Client: The target is the DUF4258 domain-containing protein from Cyanophyceae, and the binder is a 68-residue minibinder.
Target sequence: MNSAEKSALIVELAQLGIKHTPEKIVKIAKQADGKIVFLEEGNSDSGLQHILKEHSLEFADQGIKQNQIPDVIITALTEGKMIGYQGRKKTRIIYEVNFNGKTHYIALTVSDNGYIVGANPRTYP
Starting binder sequence: DEEDEITPAEVEKILKKFKKKSPKRYKELKKLIKEHPEAALEVLIEILDNPDDGFAIFDMMMAKIKNQ

Backbone model:
Amino acid sequence: MNSAEKSALIVELAQLGIKHTPEKIVKIAKQADGKIVFLEEGNSDSGLQHILKEHSLEFADQGIKQNQIPDVIITALTEGKMIGYQGRKKTRIIYEVNFNGKTHYIALTVSDNGYIVGANPRTYP
Amino acid sequence: DEEDEITPAEVEKILKKFKKKSPKRYKELKKLIKEHPEAALEVLIEILDNPDDGFAIFDMMMAKIKNQ
Repeated sequence: MNSAEKSALIVELAQLGIKHTPEKIVKIAKQADGKIVFLEEGNSDSGLQHILKEHSLEFADQGIKQNQIPDVIITALTEGKMIGYQGRKKTRIIYEVNFNGKTHYIALTVSDNGYIVGANPRTYP
Repeated sequence: DEEDEITPAEVEKILKKFKKKSPKRYKELKKLIKEHPEAALEVLIEILDNPDDGFAIFDMMMAKIKNQ
């Protein structure tokens, strides 16, 4: 995605009235159904900084470098296959995604407005 | 459905973490348990199932409840 495409999606978020911090958006994309999903820098409780704090070692064990984590998350949400749920509710979705020539399984919670709430890698489907 | 059970010990573990790490969220969670126990159960189960993201999940679900 180029800078103009990113900027256009951020403008669309604003036009939809979706709460966001535009200068803090690390990645943004539109899913096939038209839903805009976005990853903010966040803090220790949510967003990219939280994901790095909790899971950077697990991602690294699977060959996903810290600076690639935003890319694998967005790739899962735009190109991944929904294969199941993590937990008892249908809110944490497991995606099967090809990234850097390998198959990965990423569990993701995305809010109704597209904010990426949490992400964890899995070693199995 | 058959997996919508949570034990008192599991609830206490969540409350203890919230009280220690986020007193503001702890107060909100206690209020939710008292005033809307069915909604609180949904929140507690989701947190229990994804414990690393508990505060982010809580904030997401509380925003959804308040928009009702």
All structures and binding effects discussed here are computed predictions; none has been measured. The first mutant carries E46P in helix 3 and F55L in helix 4. How does it compare with the parent?

Consultant: Predicted binding is much weaker, so the parent stays. In the parent, binder Glu46 packs against target Lys89 and Thr91 and hydrogen-bonds to Thr91, while Phe55 packs on target Asp45. In the mutant, the model cannot place either residue reliably. Proline has no side-chain polar group to replace glutamate's, and it tends to disrupt a helix, which may be part of the problem. The two mutations came together, so neither can be blamed alone.

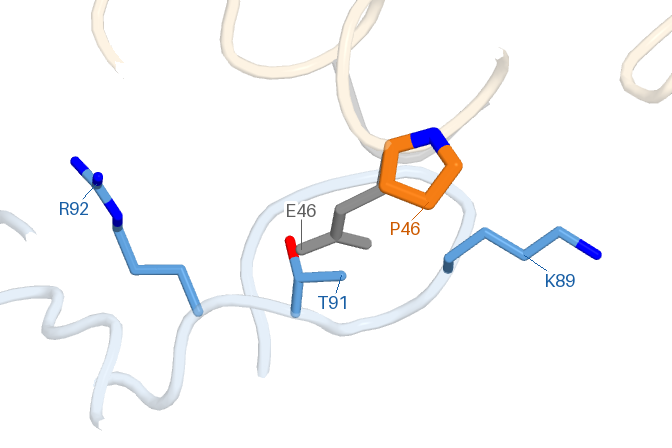
E46P near target Lys89, Thr91 and Arg92, with the old side chain in gray, the new one in orange and the target in blue. Only one of the repeated predictions is pictured each time, with dashes for its possible hydrogen bonds; the text follows the consensus of the predictions, so the two can differ.

Client: Next, D49E at the end of helix 3 and N50K in the loop after it. One keeps its charge and the other gains one. What happens?

Consultant: The mutant is expected to be a much weaker binder, and the parent is kept. Asp49 makes a salt bridge with target Arg88 and its side chain hydrogen-bonds to that residue's backbone. Asn50 hydrogen-bonds to target Gln86 and packs on Arg92. No dependable arrangement replaces these contacts. A likely factor is that Lys50 brings positive charge towards Arg92, though the longer Glu49 may also fit poorly.

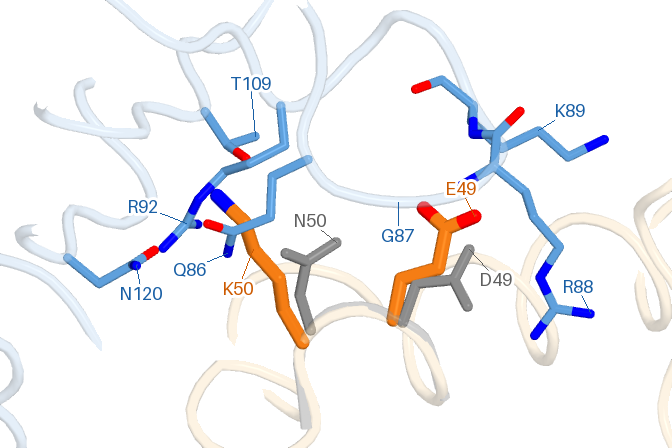
D49E and N50K laid onto the earlier design's pose, near target Gln86, Gly87, Arg88, Lys89 and Arg92.

Client: What about E5D in the N-terminal loop with D53Y in the loop before helix 4?

Consultant: Computed binding goes down sharply, so the parent is unchanged. Glu5 uses its backbone to hydrogen-bond to target Arg88. Asp53 hydrogen-bonds to target His50 and forms a salt bridge with Arg92. The mutant's interface is too uncertain to read. Since E5D preserves the charge, the loss of Asp53's negative charge beside Arg92 is the more obvious suspect, but this pair cannot prove it.

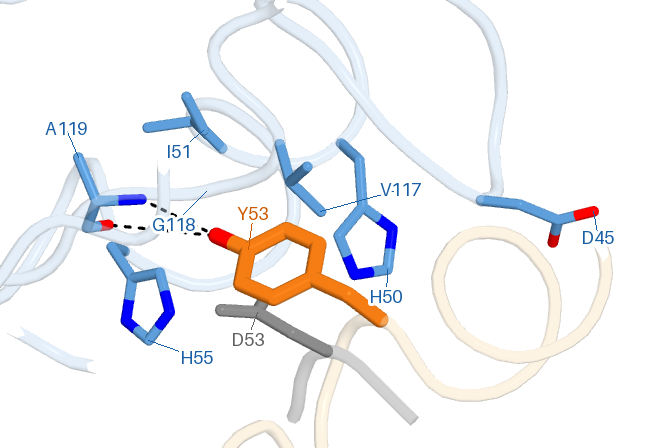
D53Y near target Asp45, His50, His55 and Val117.

Client: Suppose D53Y is paired with E3Q instead. Does the different partner help?

Consultant: No, the predicted effect is again strongly negative, and the parent remains. Glu3, also in the N-terminal loop, hydrogen-bonds through its backbone to target Arg88, and Asp53 has the roles just described. Neither position has a trustworthy contact in the mutant. D53Y has now failed with two partners, which strengthens the suspicion that tyrosine cannot stand in for the charged aspartate, without isolating it.

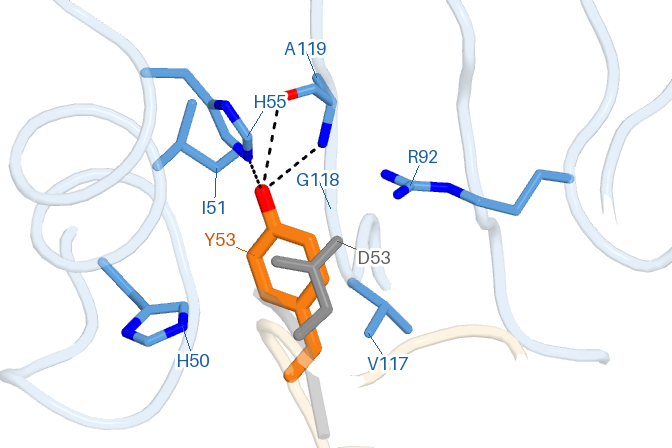
D53Y near target His50, His55, Arg92 and Val117.

Client: Now E5V, with R25H in helix 2. Can histidine do arginine's job?

Consultant: Predicted binding is much weaker; the parent stands. Arg25 forms a salt bridge with target Asp45, and Glu5 has its backbone hydrogen bond to Arg88. The model gives no settled position for the replacements. Histidine is smaller than arginine and often uncharged, so a weaker attraction to Asp45 is plausible. E5V changes the same mutant, so the blame stays shared.

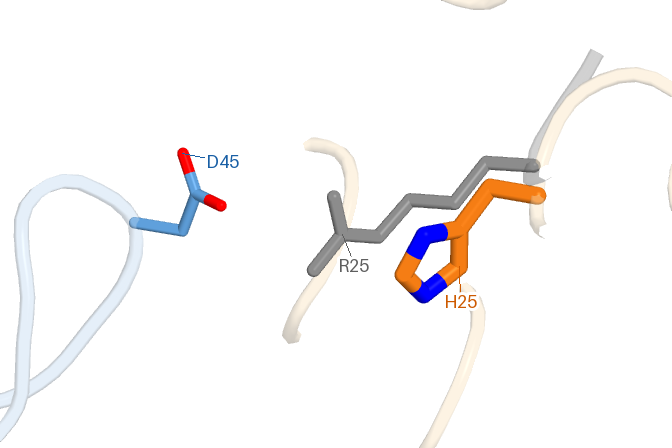
R25H near target Asp45.

Client: Try E46H in helix 3 and M60Y in helix 4.

Consultant: This mutant is expected to be a weaker binder, though here the interface can still be read. The parent is retained. His46 still packs on target Lys89 but loses Glu46's contacts with Thr91. Met60 packs on target Thr109, Ser111 and Val117, whereas Tyr60 only grazes Ser111 and Asn113. Nearby, Asp49 loses its salt bridge with Arg88, and Asn50 trades its contacts with Gln86 and Arg92 for a hydrogen bond to Thr91. A new salt bridge from binder Glu10 to Arg88 does not make up the difference. Tyrosine's bulk may suit the Met60 site poorly.

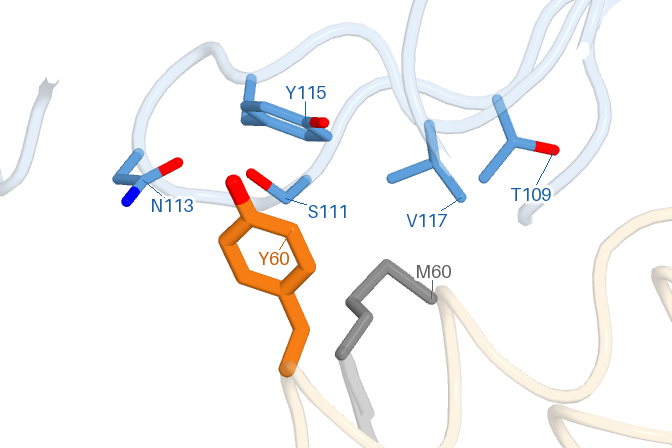
M60Y near target Thr109, Ser111, Asn113 and Val117.

Client: What if two helix 3 glutamates are shortened together, E42D and E46D?

Consultant: Predicted binding is stronger, and this mutant becomes the new parent. Asp42 keeps Glu42's salt bridge with target Lys89 and now packs on it too. Asp46 keeps the hydrogen bond to Thr91 and the packing on Lys89, but gives up packing on Thr91. The shorter acids probably hold their negative charge closer to Lys89. Which of the two matters more is unknown.

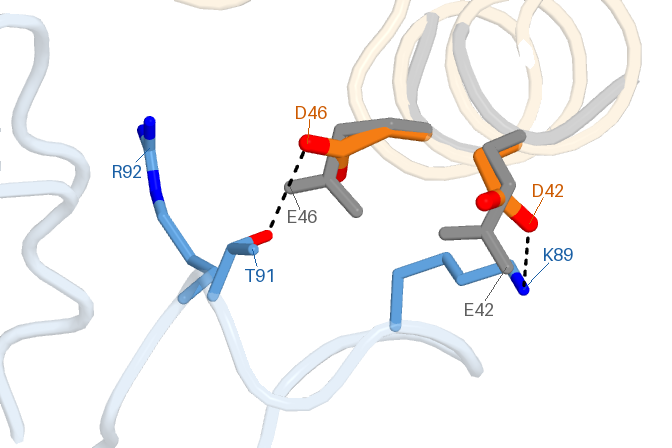
E42D and E46D near target Lys89, Thr91 and Arg92.

Client: On that new parent, consider I45H in helix 3 with N50L in the loop.

Consultant: Computed binding falls steeply, so the Asp42/Asp46 parent is kept. Ile45 packs on target Arg88 and Lys89, and Asn50 reaches Gln86 and Arg92. Neither new side chain settles into a reliable position. Histidine is more polar than isoleucine and may cover those long side chains less well, while Leu50 cannot replace asparagine's hydrogen bond. The two effects cannot be separated.

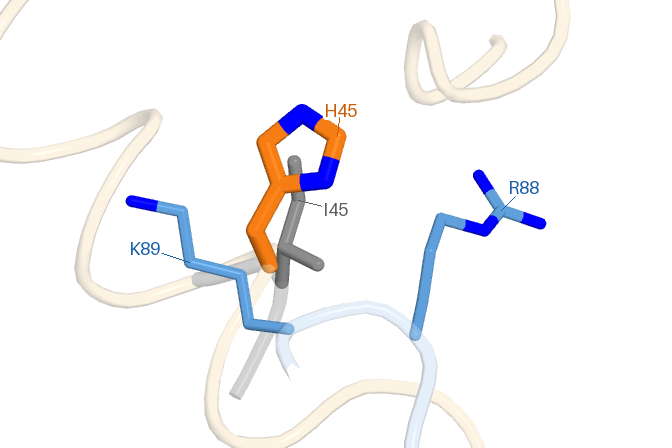
I45H near target Arg88 and Lys89.

Client: And E5W in the N-terminal loop with D42Q in helix 3?

Consultant: The predicted effect is strongly negative, and the parent does not change. Asp42 packs on target Lys89 and pairs with its charge; Glu5 contributes its backbone hydrogen bond to Arg88. The model loses confidence in both regions. Glutamine is neutral, so it cannot form the salt bridge with Lys89, a reasonable partial explanation. The large tryptophan may add trouble of its own.

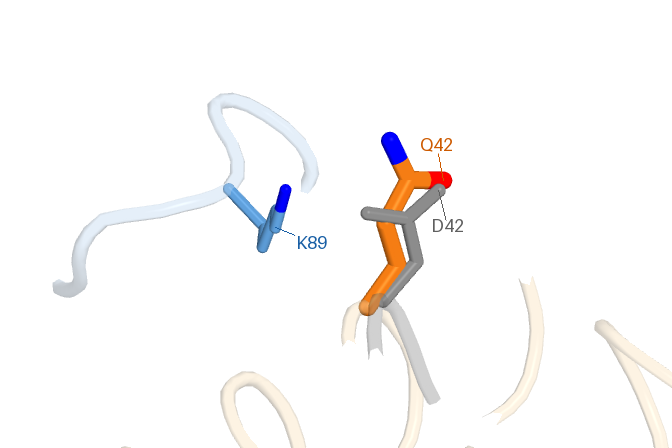
D42Q laid onto the earlier design's pose, near target Lys89.

Client: Next is N50F in the loop, together with A56P in helix 4. Does an aromatic ring suit position 50?

Consultant: The mutant is expected to be a stronger binder, and it is the new parent. Phe50 gives up Asn50's hydrogen bond to target Gln86 but packs on Gln86, Gly87 and Arg92. Pro56 packs on target Asp45 and His50, where Ala56 touched Ser46. Around them, Arg25 now packs on Asp45, Asp46 packs on Thr91, and Asp53 gains a hydrogen bond to His55; Asp52 stops packing on His55. The broad aromatic surface probably outweighs the lost hydrogen bond, though A56P may share the credit.

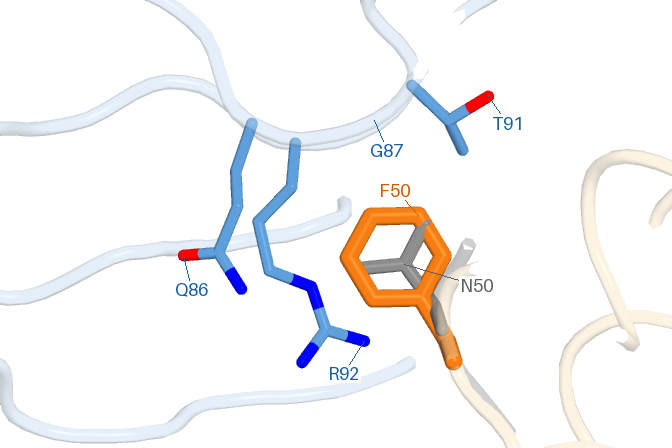
N50F near target Gln86, Gly87, Thr91 and Arg92.

Client: Asp52 sits close to target Glu54, an unfavorable pairing of like charges. What does D52S do, combined with S22D in a loop away from the interface?

Consultant: Predicted binding is much weaker, so the Phe50/Pro56 parent stays. Asp52 also hydrogen-bonds through its backbone to target His50 and packs on Glu54. Ser52 hydrogen-bonds to Glu54 instead, but the whole binder adopts a different pose. Residue 22 has no steady target contact before or after. Removing the like charge does not rescue this mutant, and the contacts do not show what causes the shift.

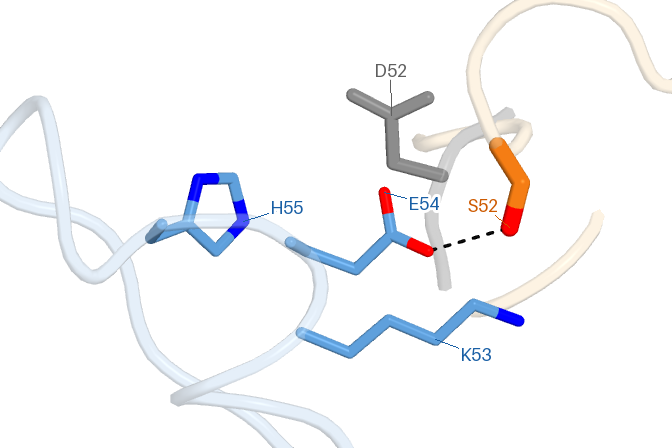
D52S near target Lys53, Glu54 and His55.

Client: Then take D52S with F55P, at the start of helix 4.

Consultant: Computed binding is about the same, and the parent is retained. Ser52 keeps the backbone hydrogen bond to target His50 and the packing on Glu54, without the like charge. Pro55 still packs on Asp45, as Phe55 did. The preserved contacts fit the flat result. D52S is therefore tolerated in this combination, which suggests that it need not be harmful by itself.

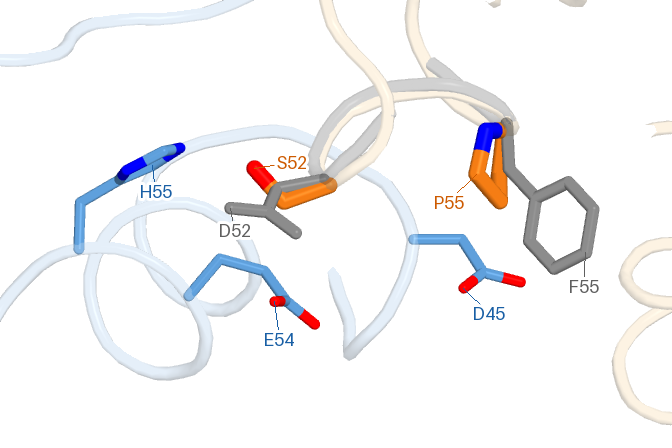
D52S and F55P near target Asp45, Glu54 and His55.

Client: How about L48A in helix 3 and F50Y in the loop? Tyrosine keeps the ring and adds a hydroxyl.

Consultant: The predicted effect is neutral, so the parent holds. Tyr50 keeps the packing on target Gln86, Gly87 and Arg92 and adds hydrogen bonds to their backbones and to Thr91. Residue 48 makes only slight contact with Arg88 either way. Elsewhere, Glu10 gains a salt bridge with Arg88, while Asp4 loses its salt bridge with Lys89 and Asp46 its packing there. The gains and losses may roughly cancel.

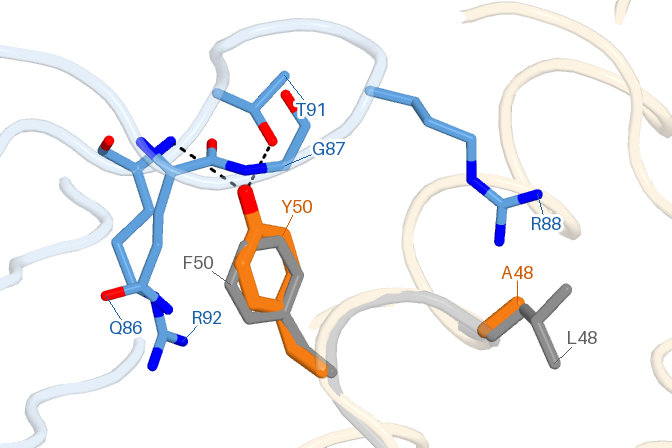
L48A and F50Y near target Gln86, Gly87, Arg88, Thr91 and Arg92.

Client: Now F55I and P56T, side by side in helix 4.

Consultant: This one is expected to be a weaker binder, and the parent remains. Ile55 still packs on target Asp45, but Thr56 moves from Asp45 and His50 to Ser46 and Val117. Arg25 loses both its packing and its salt bridge with Asp45, and Asp53 loses its hydrogen bond to His55. Binder Lys21 takes over the salt bridge with Asp45, yet sits near the like-charged target Lys53. That exchange of charges may be a poor one, though the cause cannot be pinned to either mutation.

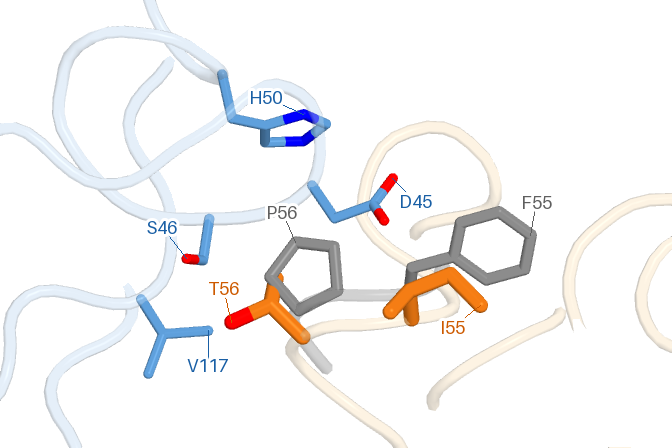
F55I and P56T near target Asp45, Ser46, His50 and Val117.

Client: With Arg92 so close, could a negative charge work at position 50? The mutant is F50E with E3H.

Consultant: Predicted binding drops heavily; the parent is unchanged. Phe50 packs on target Gln86, Gly87 and Arg92, and Glu3 packs on Arg88. Neither replacement gets a dependable placement. Glutamate lacks the aromatic surface, and its attraction to Arg92 apparently does not compensate. E3H also removes a negative charge near Arg88, so it may contribute.

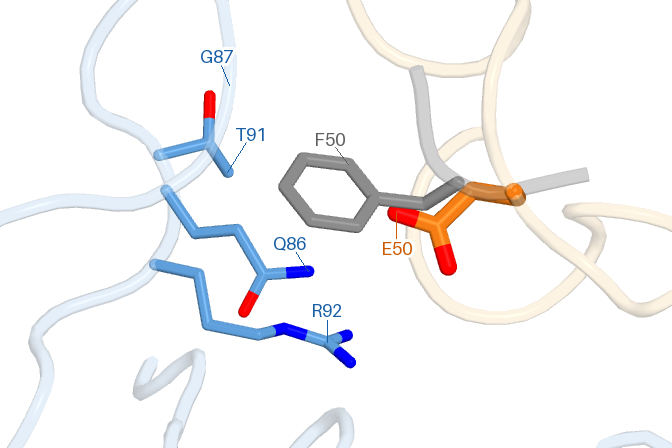
F50E laid onto the earlier design's pose, near target Gln86, Gly87, Thr91 and Arg92.

Client: What if L48A and F55P, each seen before with another partner, are combined?

Consultant: Computed binding goes up, and this mutant becomes the parent. Ala48 still only brushes target Arg88, and Pro55 still packs on Asp45. Glu10 gains a salt bridge with Arg88, while Asp46 loses its packing on Lys89. The same exchange appeared in the neutral L48A, F50Y mutant, so these contacts do not fully explain the gain.

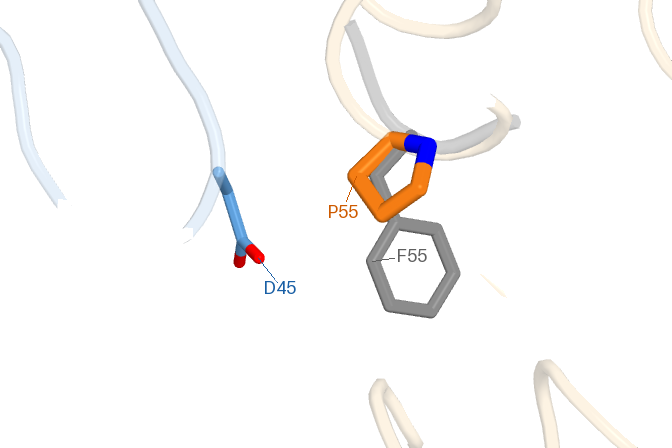
F55P near target Asp45.

Client: On this parent, try R25H and F50E together.

Consultant: The mutant is expected to be a much weaker binder, so the parent stays. Arg25 packs on target Asp45 and pairs with its charge; Phe50 packs on Gln86, Gly87 and Arg92. Both sets of contacts lose their reliable placement. A weaker charge partner at 25 and a lost ring at 50 could each hurt, and each mutation has also failed with a different partner.

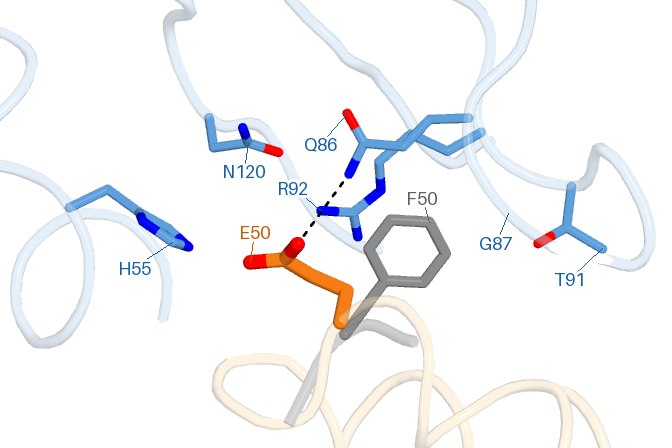
F50E near target His55, Gln86, Gly87, Thr91 and Arg92.

Client: Which design is best overall, and what does this target want from a binder?

Consultant: The best is the L48A, F55P mutant, which also carries Asp42, Asp46, Phe50 and Pro56. It is predicted to bind far more strongly than the starting design.
Final binder sequence: DEEDEITPAEVEKILKKFKKKSPKRYKELKKLIKEHPEAALDVLIDIADFPDDGPPIFDMMMAKIKNQ

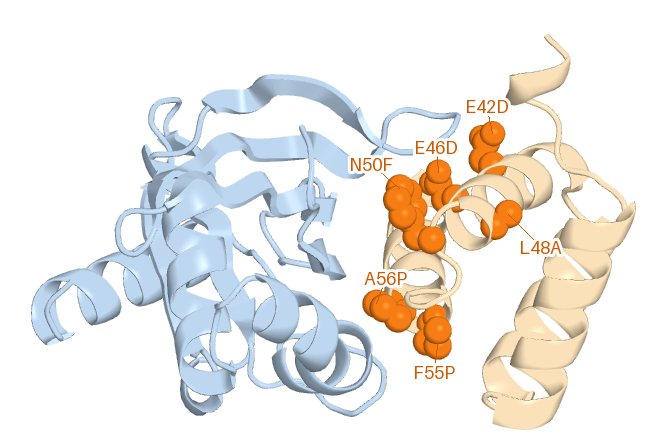
The whole final complex, with the target in pale blue, the binder in pale orange and the side chains that differ from the start as orange spheres.

The predictions favor negative charge facing the target's basic strip of Arg88, Lys89 and Arg92. Aspartate does well at 42 and 46, and is best kept at 49 and 53; proline or histidine at 46, glutamine at 42 and tyrosine at 53 all appear in weaker mutants. Between these acids, Ile45 supplies nonpolar cover for Arg88 and Lys89.

Position 50 favors an aromatic side chain: phenylalanine and tyrosine both hold up, while lysine, leucine and glutamate appear only in much weaker mutants. Arg25 answers target Asp45, and histidine there is best avoided. Met60 suits the patch of Thr109, Ser111 and Val117 better than tyrosine seems to.

Proline is favored at 56 and accepted at 55, both near Asp45. Position 52 tolerates serine in one combination but not another. In the N-terminal loop, changes at 3 and 5 always accompany large losses, so leaving both glutamates alone is the cautious choice. Most of these mutations were made in pairs, so the advice on single positions remains tentative.